Side-chain swaps in an antibody Fv against a DUF4144 domain protein

A leucine in a target loop, surrounded by side chains from both antibody chains, is the landmark of this site. The target is a DUF4144 domain-containing protein from Thaumasiovibrio subtropicus, and the binder is an antibody Fv. All structures and binding effects here are computed estimates that have not been tested experimentally.

Target sequence: MIGTPQWPCILKLEGDDELLYLHDAQTFVDECKALMTTAGDRVIDSMGQSYSIDLNGEDTPILSPLKTVYTAYQLSQLIQAHEFSKAQVCLTKIQFAAVADAIAALAFSE

Starting design: VH: EVKLQESGPSLVKPSQTLSLTCSVTGDSGRIKILSWIRQFPGNRLEYMGFVFPGMSPDYNPSLKSRISITRDTSKNQYYLDLNSVTTEDTAVYYCANPGFAYWGQGTTVTVSS VL: DIELTQSPATLSVTPGNSVSISCRASQSLYHERYGNHLFWYQQKSHESPRLLIKYASTLASGIPSRFSGSGSGTDFTLSINSVETEDLAVYFCQQITDEGITFGGGTKLEIK

Here is the predicted structure of the unmutated complex.
């Protein structure tokens, strides 16, 4: 990978409001094997840095940093959309002080 | 099935702290947001606050100086503390999830000398 | 906070007839992405509230189709078509926005 993301990350698939939690690089590789990714898909790390995904016809995907760096507000909006996609209720008062807090919130599942 | 259950004392003296527990059972990780709502004599409902993982609790501004909502994920329990109560805090207290599809049965708390 | 005003405060109806309950918000509840953040609840005596309607018009799971919601922005209506004796309850509207979370004062439905 050209850049080393700050784990954990989220995977945002183009056109899908449900986010995927990526604990580490191995989780990312496993998800790429299980999914049909597109050019619009993004990885966002705990610092808000976004990455494109490139497979180059190989099994080992490459993360390339993009110019876009997400703010905590933008991550809060992503979490709101994610919660709406799962429960059909959105609380716009869901707001995070930091990107890392928003990403860690996705790990809360049983 | 998801079940919410409030517990705590039914009688609290003025100036004390009201402490309640909401226990969640039957939930396979579907409830991340837990809210507290109270209902006064005469049916008026008041939102008190909610908690969400990774976020500071949200509180009703009218209660912000007196309220604390916390979570223990290992026990799947949520706690409400309301400080310095008066007789005006006499109400039925509910815990509920957002969009309020799941409500507890409610627990009646009377604040009286 | 956004104030919700329900009318009427009390409503009396013969079974089989239809009724409407009004909820008016002091500010628009419309969100361009998620729609109208207005919810309706039924509370029978000695029970906790029960969700009837989400987002002004979406019937909640397990709710009879005689219940429906309509309206947008600031003016909303809960309708009960062909009221049944089991519908005896207090009905509340609720809004959930970044301005806060508030409830209407309730409408008591009496069956005659």
């Amino acid at each position: 990978m050209i850049g080393t993301p700050q784990w954990p990350c989220i995977l945002k698939l183009e056109g899908d409001d449900e986010l995927l939690y990526l604990h580490d690089a191995q989780t990312f590789v496993d998800e790429c094997k299980a999914l049909m990714t597109t050019a619009g898909d993004r990885v966002i790390d705990s610092m808000g840095q976004s990455y494109s995904i490139d497979l180059n016809g190989e099994d080992t995907p490459i993360l390339s940093p993009l110019k876009t760096v997400y703010t905590a507000y933008q991550l809060s909006q992503l979490i709101q959309a994610h919660e709406f996609s799962k429960a059909q209720v959105c609380l716009t008062k869901i707001q995070f002080a930091a990107v890392a807090d928003a990403i860690a919130a996705l790990a809360f599942s049983e | 099935e998801v079940k919410l259950q409030e517990s705590g004392p039914s009688l609290v003296k003025p100036s004390q702290t009201l402490s309640l527990t909401c226990s969640v059972t039957g939930d396979s990780g579907r409830i991340k947001i837990l809210s507290w709502i109270r209902q006064f004599p005469g049916n008026r409902l008041e939102y008190m606050g909610f908690v969400f993982p990774g976020m500071s609790p949200d509180y009703n501004p009218s209660l912000k100086s007196r309220i604390s909502i916390t979570r223990d994920t290992s026990k799947n329990q949520y706690y409400l503390d309301l400080n310095s109560v008066t007789t005006e805090d006499t109400a039925v207290y509910y815990c509920a999830n957002p969009g309020f599809a799941y409500w507890g049965q409610g627990t009646t708390v009377t604040v009286s000398s | 906070d956004i104030e919700l005003t329900q009318s009427p405060a009390t409503l009396s109806v013969t079974p089989g007839n239809s009724v409407s309950i009004s909820c008016r918000a002091s500010q628009s509840l419309y969100h361009e992405r998620y729609g109208n953040h207005l919810f309706w609840y039924q509370q029978k005596s000695h029970e906790s509230p029960r969700l009837l309607i989400k987002y002004a018009s979406t019937l909640a799971s397990g709710i009879p189709s005689r219940f429906s919601g309509s309206g947008s922005g600031t003016d909303f209506t809960l309708s009960i078509n062909s009221v049944e004796t089991e519908d005896l309850a207090v009905y509340f509207c609720q809004q959930i926005t970044d301005e806060g979370i508030t409830f209407g004062g309730g409408t008591k439905l009496e069956i005659k």

Residues marked VH or VL belong to the binder, and the rest belong to the target. Numbering is sequential along each chain. Each trial makes one swap in the current lead, which at first is the starting design.

With VL p.His37Gln, in CDR-L1, the binder is predicted to hold the target more tightly. The histidine rests against Cys90, while the glutamine only brushes Thr92. A flexible amide may suit this loop's polar groups better than a ring, though so light a contact hardly explains the gain. This becomes the current lead.

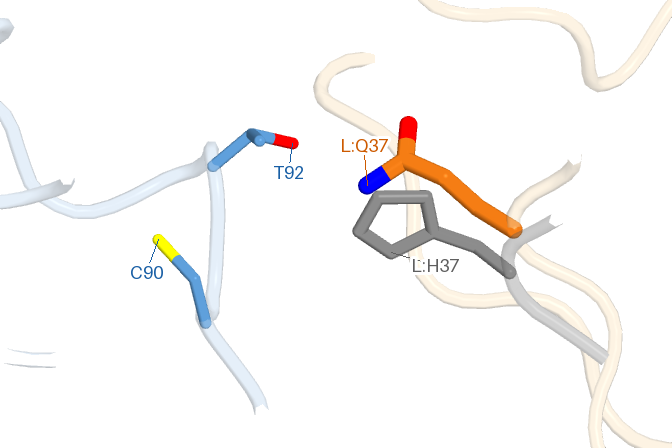
VL p.His37Gln near target Cys90 and Thr92, with the old side chain in gray, the new one in orange and target residues in blue. Only one of the repeated predictions is pictured each time, with dashes for its possible hydrogen bonds; the text follows the consensus of the predictions, so the two can differ.

Checked in silico, VH p.Phe50Gly looks like a major downgrade. This CDR-H2 phenylalanine lies against Leu91, Lys93 and Ile94, and with glycine the model cannot place the binder reliably. Removing the ring probably leaves a hole at the heart of the interface, so the phenylalanine stays.

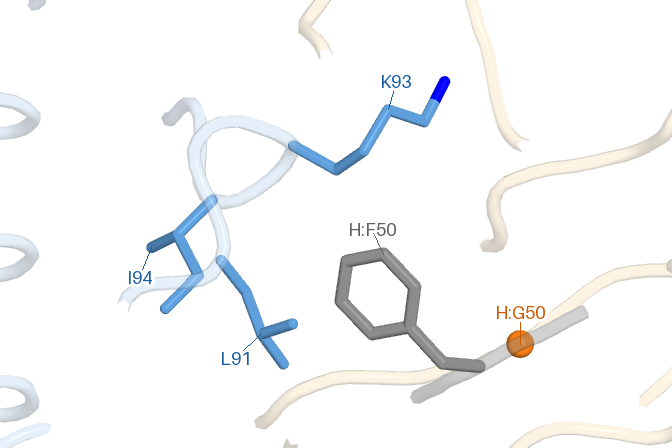
VH p.Phe50Gly with target Leu91, Lys93 and Ile94.

VH p.Pro53His, also in CDR-H2, weakens predicted binding. Both residues touch Ala105 and Phe108, so the contacts do not account for the difference. Proline may help by stiffening the loop, or simply by being nonpolar against a nonpolar patch.

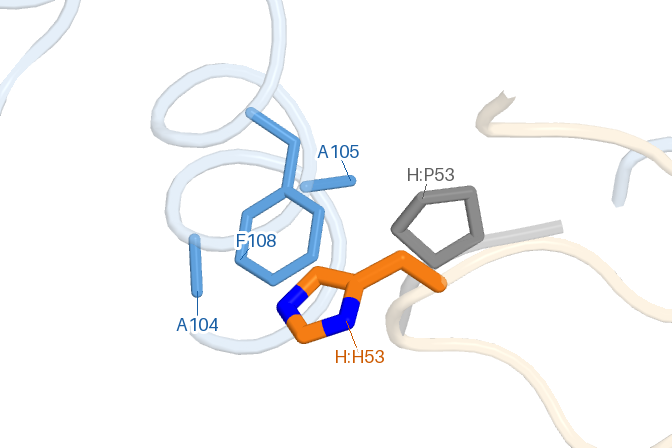
VH p.Pro53His with target Ala104, Ala105 and Phe108.

With VH p.Asp58Glu, the modeled binder grips much less tightly. The CDR-H2 aspartate forms a salt bridge with Lys93, and so does the glutamate. VH Lys32 even gains contact with Ser109, and the VL Asp98 backbone a hydrogen bond to Lys93. None of that explains the drop, but the extra methylene may force an awkward fit.

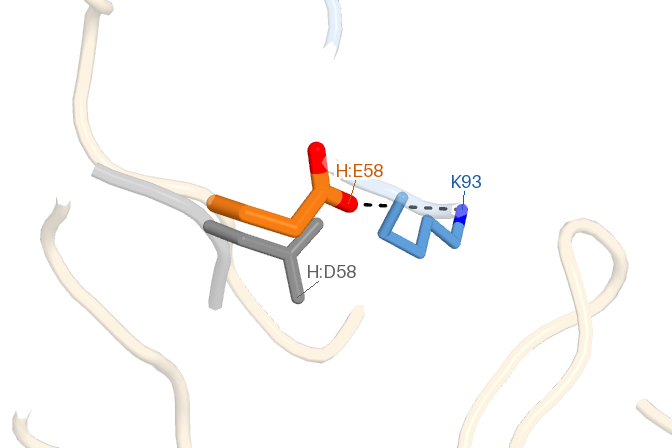
VH p.Asp58Glu with target Lys93.

In silico, VH p.Gly29Arg looks like a downgrade. Glycine and arginine alike only graze Ser109 and Glu110 from CDR-H1, and the new charge forms no salt bridge with that glutamate. The loop may be giving up glycine's backbone freedom for nothing in return.

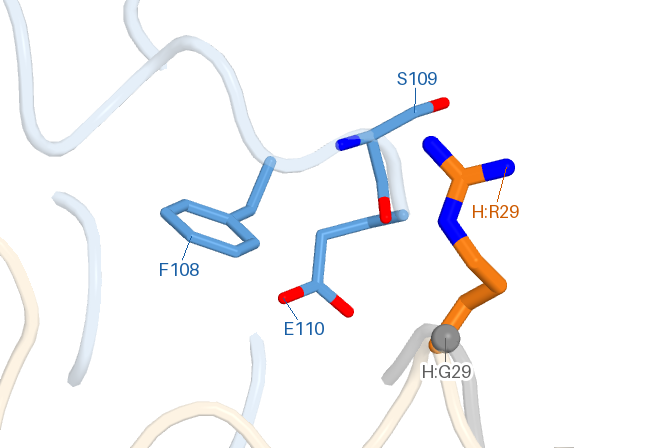
VH p.Gly29Arg near target Phe108, Ser109 and Glu110.

VL p.Tyr34Trp is expected to weaken binding. The CDR-L1 tyrosine hydrogen-bonds to the Ala81 backbone and sits against Phe84, Cys90 and Thr92. Tryptophan touches Gln80, Ala81, Phe84 and Cys90 but drops the hydrogen bond and the Thr92 contact, while VH Thr73 leaves Phe108. The larger ring apparently cannot make up for the missing hydroxyl.

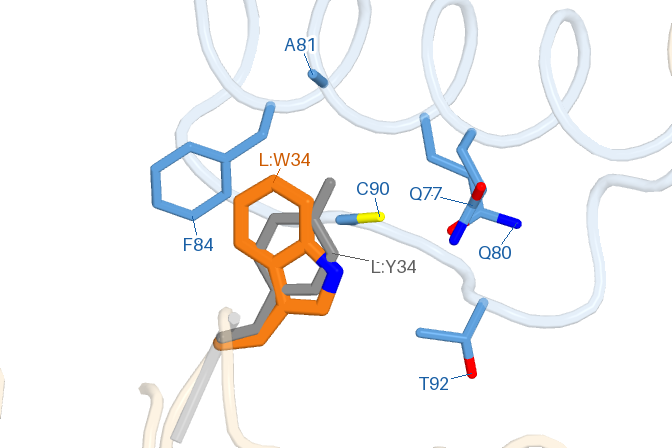
VL p.Tyr34Trp with target Gln80, Ala81, Phe84, Cys90 and Thr92.

With VH p.Arg30Gly, the binder is predicted to hold on about as tightly as before. Neither residue makes a lasting target contact from this CDR-H1 position. VH Thr73 again loses Phe108, here at no evident cost. With nothing gained, the current lead keeps its arginine.

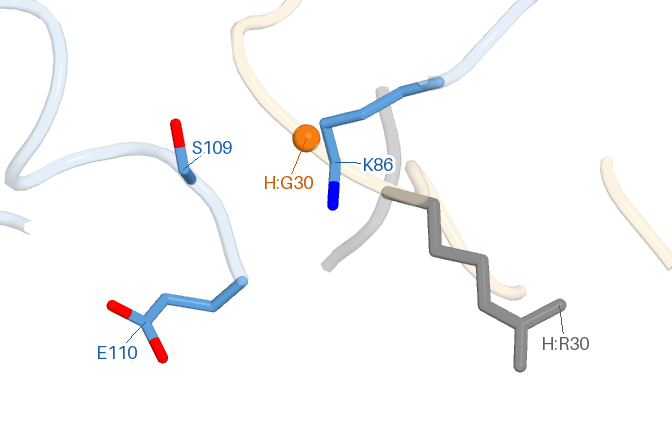
VH p.Arg30Gly near target Lys86, Ser109 and Glu110.

VL p.Asp98Glu, in CDR-L3, comes out of the calculation as an upgrade. In the current lead the aspartate only skims Thr92 and Lys93, whereas glutamate settles against Thr92 and hydrogen-bonds to Tyr73. The added length plausibly brings the carboxylate within reach of a partner. The VH Thr73 contact with Phe108 goes here too, and this design becomes the current lead.

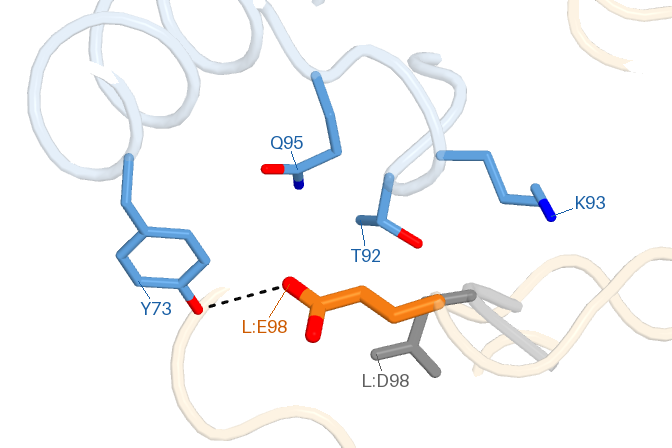
VL p.Asp98Glu with target Tyr73, Thr92, Lys93 and Gln95.

VL p.Lys54Gln weakens binding in the model. This framework lysine leans on Val89, which glutamine scarcely reaches. A lysine has a long hydrocarbon stem beneath its charge, and that stem is probably the better cover for a valine.

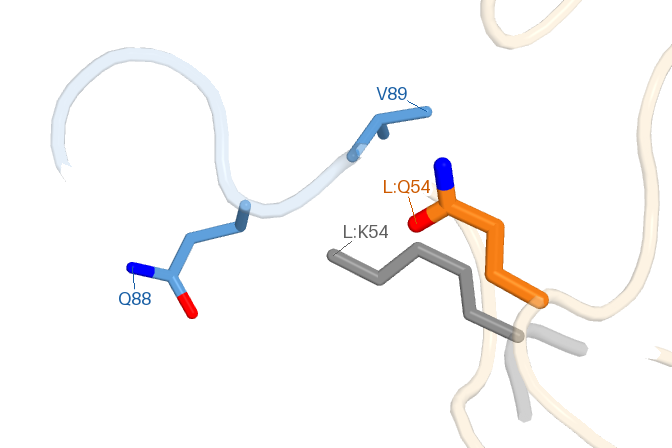
VL p.Lys54Gln with target Gln88 and Val89.

With VL p.Ile101Lys, predicted binding is far weaker. The CDR-L3 isoleucine lies against Lys93, and the lysine variant yields no dependable binding geometry. A likely cause is that the swap replaces nonpolar support with a positive charge beside the target's own.

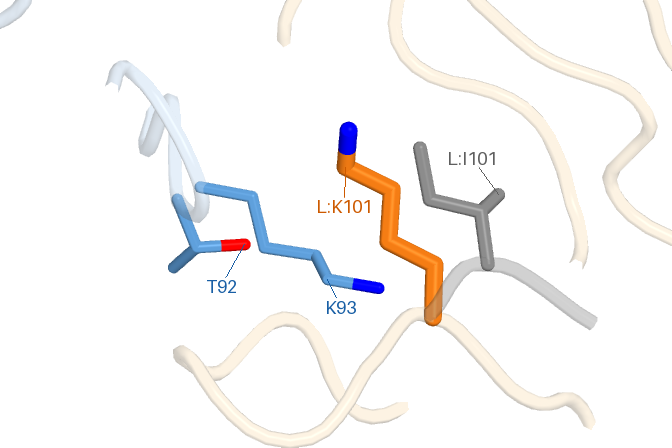
VL p.Ile101Lys with target Thr92 and Lys93.

Modeled in CDR-H3, VH p.Gly99Arg looks like a downgrade. Glycine makes only glancing contact with Val89 and Leu91. Arginine forms salt bridges with Glu83 and Glu110 and touches Ala87 and Val89, which sounds like progress. The contacts leave the loss unexplained, though stripping water from a charged group among nonpolar residues may cost more than the bridges repay.

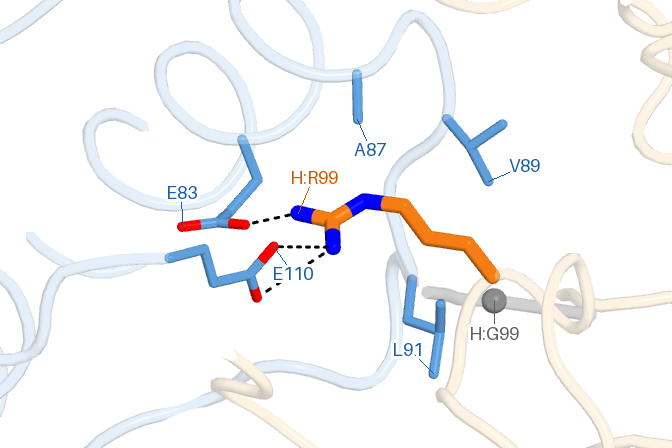
VH p.Gly99Arg with target Glu83, Ala87, Val89, Leu91 and Glu110.

VH p.Gly99Tyr strengthens predicted binding. Where glycine hardly meets the target, tyrosine covers Ala87, Val89, Cys90 and Leu91 and hydrogen-bonds to Glu83. VH Lys32 also moves against Glu83. Set beside the arginine, this suggests the space takes bulk well when it comes as a neutral ring with a polar tip. This is now the current lead.

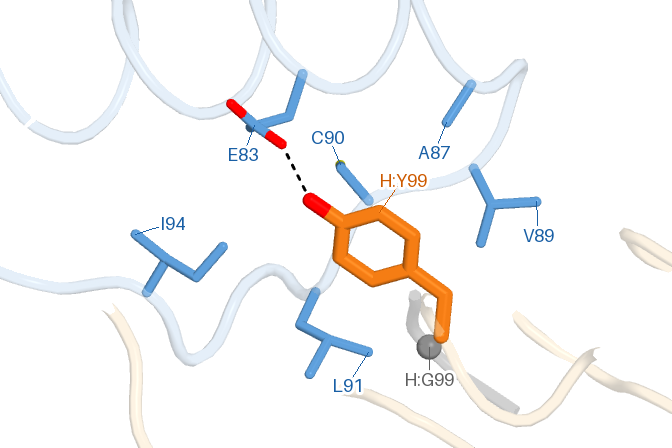
VH p.Gly99Tyr with target Glu83, Ala87, Val89, Cys90 and Leu91.

With VL p.Arg33Lys, in CDR-L1, the computed binding is about the same. The arginine here only brushes Gln77 and Ala81, while lysine makes a salt bridge with Asp17. Meanwhile VH Lys32 loses its close contact with Glu83, and VL Tyr34 loses Gln80. These changes may cancel, or a bridge at the rim may be worth little. The arginine stays.

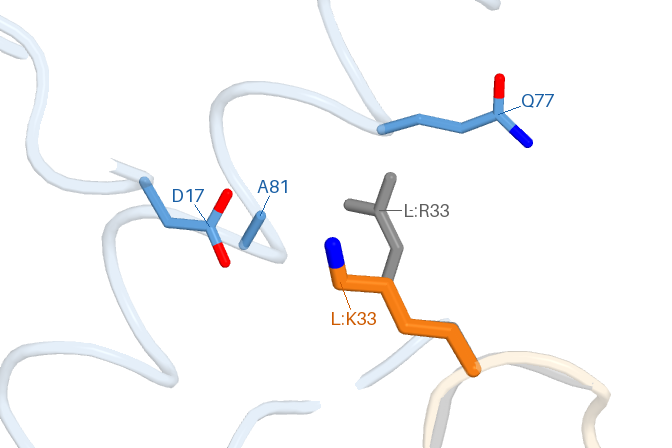
VL p.Arg33Lys with target Asp17, Gln77 and Ala81.

VH p.Phe52Leu looks like a severe downgrade in silico. From CDR-H2, the phenylalanine spans Ile79, Glu83, Ile94 and Phe96, but leucine keeps only Ile94 and Phe96. VH Met55 picks up Gln95, while VH Pro53 loses Ala105 and VH Lys32 loses close contact with Glu83. Being hydrophobic seems insufficient without the ring's reach across to the helix.

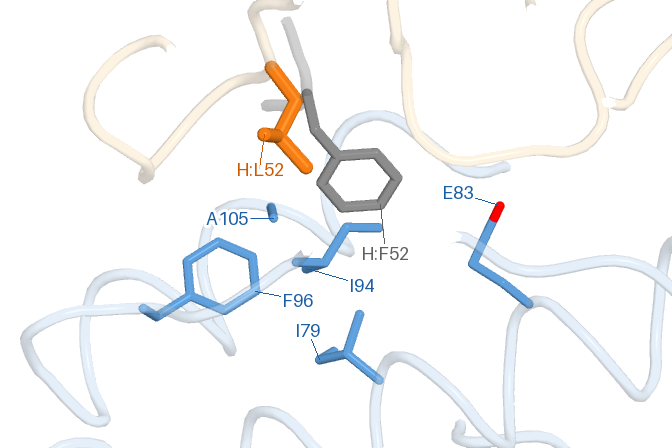
VH p.Phe52Leu with target Ile79, Glu83, Ile94, Phe96 and Ala105.

VH p.Asp58Thr is predicted to weaken binding sharply. Threonine still touches Lys93 but cannot form the aspartate's salt bridge. The lost charge probably matters, and the branched shape may fit poorly too.

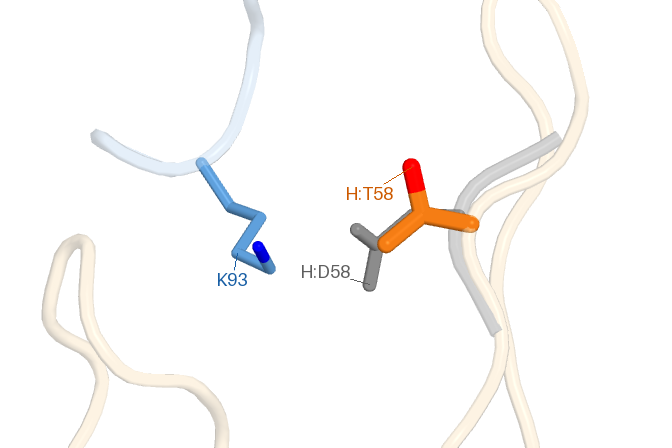
VH p.Asp58Thr with target Lys93.

With VH p.Asp58Asn, the binder is expected to bind less tightly. Asparagine gives up the salt bridge and only grazes Lys93. The VL Glu98 backbone gains a hydrogen bond to that lysine, while the close contacts of VH Lys32 with Glu83 and VL Tyr34 with Gln80 are lost. Since this near copy of aspartate suffers less than glutamate or threonine did, the position seems to depend on both shape and charge.

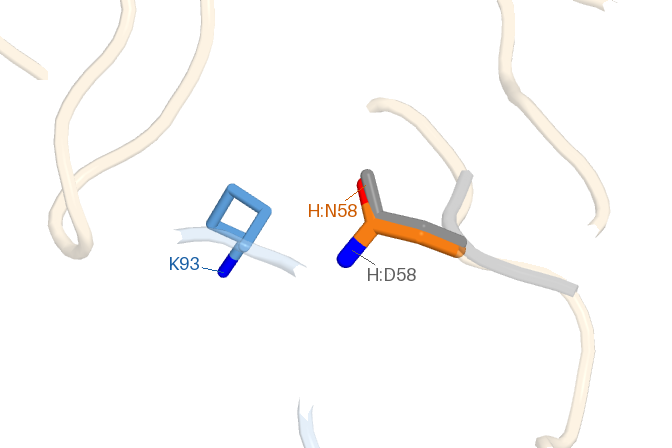
VH p.Asp58Asn with target Lys93.

In the model, VL p.Tyr55Arg looks like a downgrade. The CDR-L2 tyrosine rests on Phe84 and Val89 and hydrogen-bonds to the Cys90 backbone. Arginine keeps Phe84 but turns to Gln88, bonding to that backbone instead. VL Gln37 trades a hydrogen bond with Thr92 for one with the Cys90 backbone, and VL Tyr34 gains contact with Ala81, but VH Tyr99 loses Cys90 and VH Lys32 eases off Glu83. The ring probably both covers Val89 and helps hold its neighbors in place.

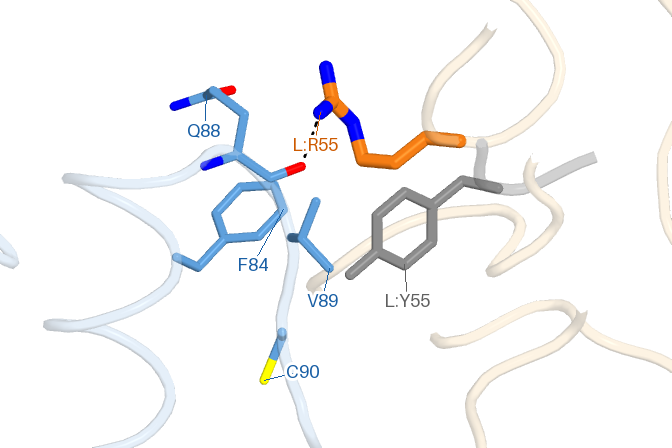
VL p.Tyr55Arg with target Phe84, Gln88, Val89 and Cys90.

The best design overall carries VL p.His37Gln, VL p.Asp98Glu and VH p.Gly99Tyr. It is predicted to bind far better than the starting design, and its interface is modeled with confidence.

Final design: VH: EVKLQESGPSLVKPSQTLSLTCSVTGDSGRIKILSWIRQFPGNRLEYMGFVFPGMSPDYNPSLKSRISITRDTSKNQYYLDLNSVTTEDTAVYYCANPYFAYWGQGTTVTVSS VL: DIELTQSPATLSVTPGNSVSISCRASQSLYHERYGNQLFWYQQKSHESPRLLIKYASTLASGIPSRFSGSGSGTDFTLSINSVETEDLAVYFCQQITEEGITFGGGTKLEIK

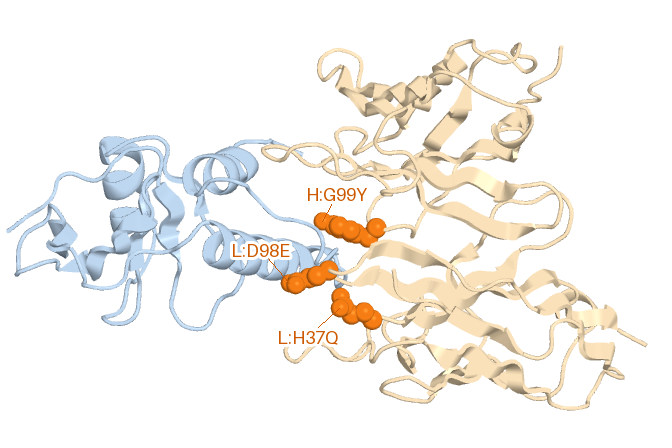
The whole final complex, with the target in pale blue, the binder in pale orange and the side chains that differ from the start as orange spheres.

The predictions favor a binder that wraps the Val89 to Phe96 loop and the neighboring helix in aromatic rings. VH Phe50 covers Leu91, Lys93 and Ile94, and VH Phe52 reaches from Ile79 to Phe96. Tyrosines at VH 99, VL 34 and VL 55 each combine a broad nonpolar face with a hydrogen bond, to Glu83, the Ala81 backbone and the Cys90 backbone respectively. Around them, the models prefer proline at VH 53 against Ala105 and Phe108, and the long lysine at VL 54 over Val89.

The polar positions are just as particular. Lys93 is best met by aspartate at VH 58, with nonpolar isoleucine alongside at VL 101. Near Thr92, the predictions favor glutamine at VL 37 and glutamate at VL 98. Both hydrogen-bond to that threonine in the final model, the glutamate through its backbone. Its earlier bond to Tyr73 does not appear there, so that explanation remains tentative.

The models argue against shrinking the CDR-H2 phenylalanines, replacing the hydrogen-bonding tyrosines, or putting a positive charge at VH 29, VH 99, VL 55 or VL 101. The swaps tried at VH 30 and VL 33 make little difference. Above all, a salt bridge alone does not promise better predicted binding here, and the side chain that makes it apparently has to fit its surroundings too.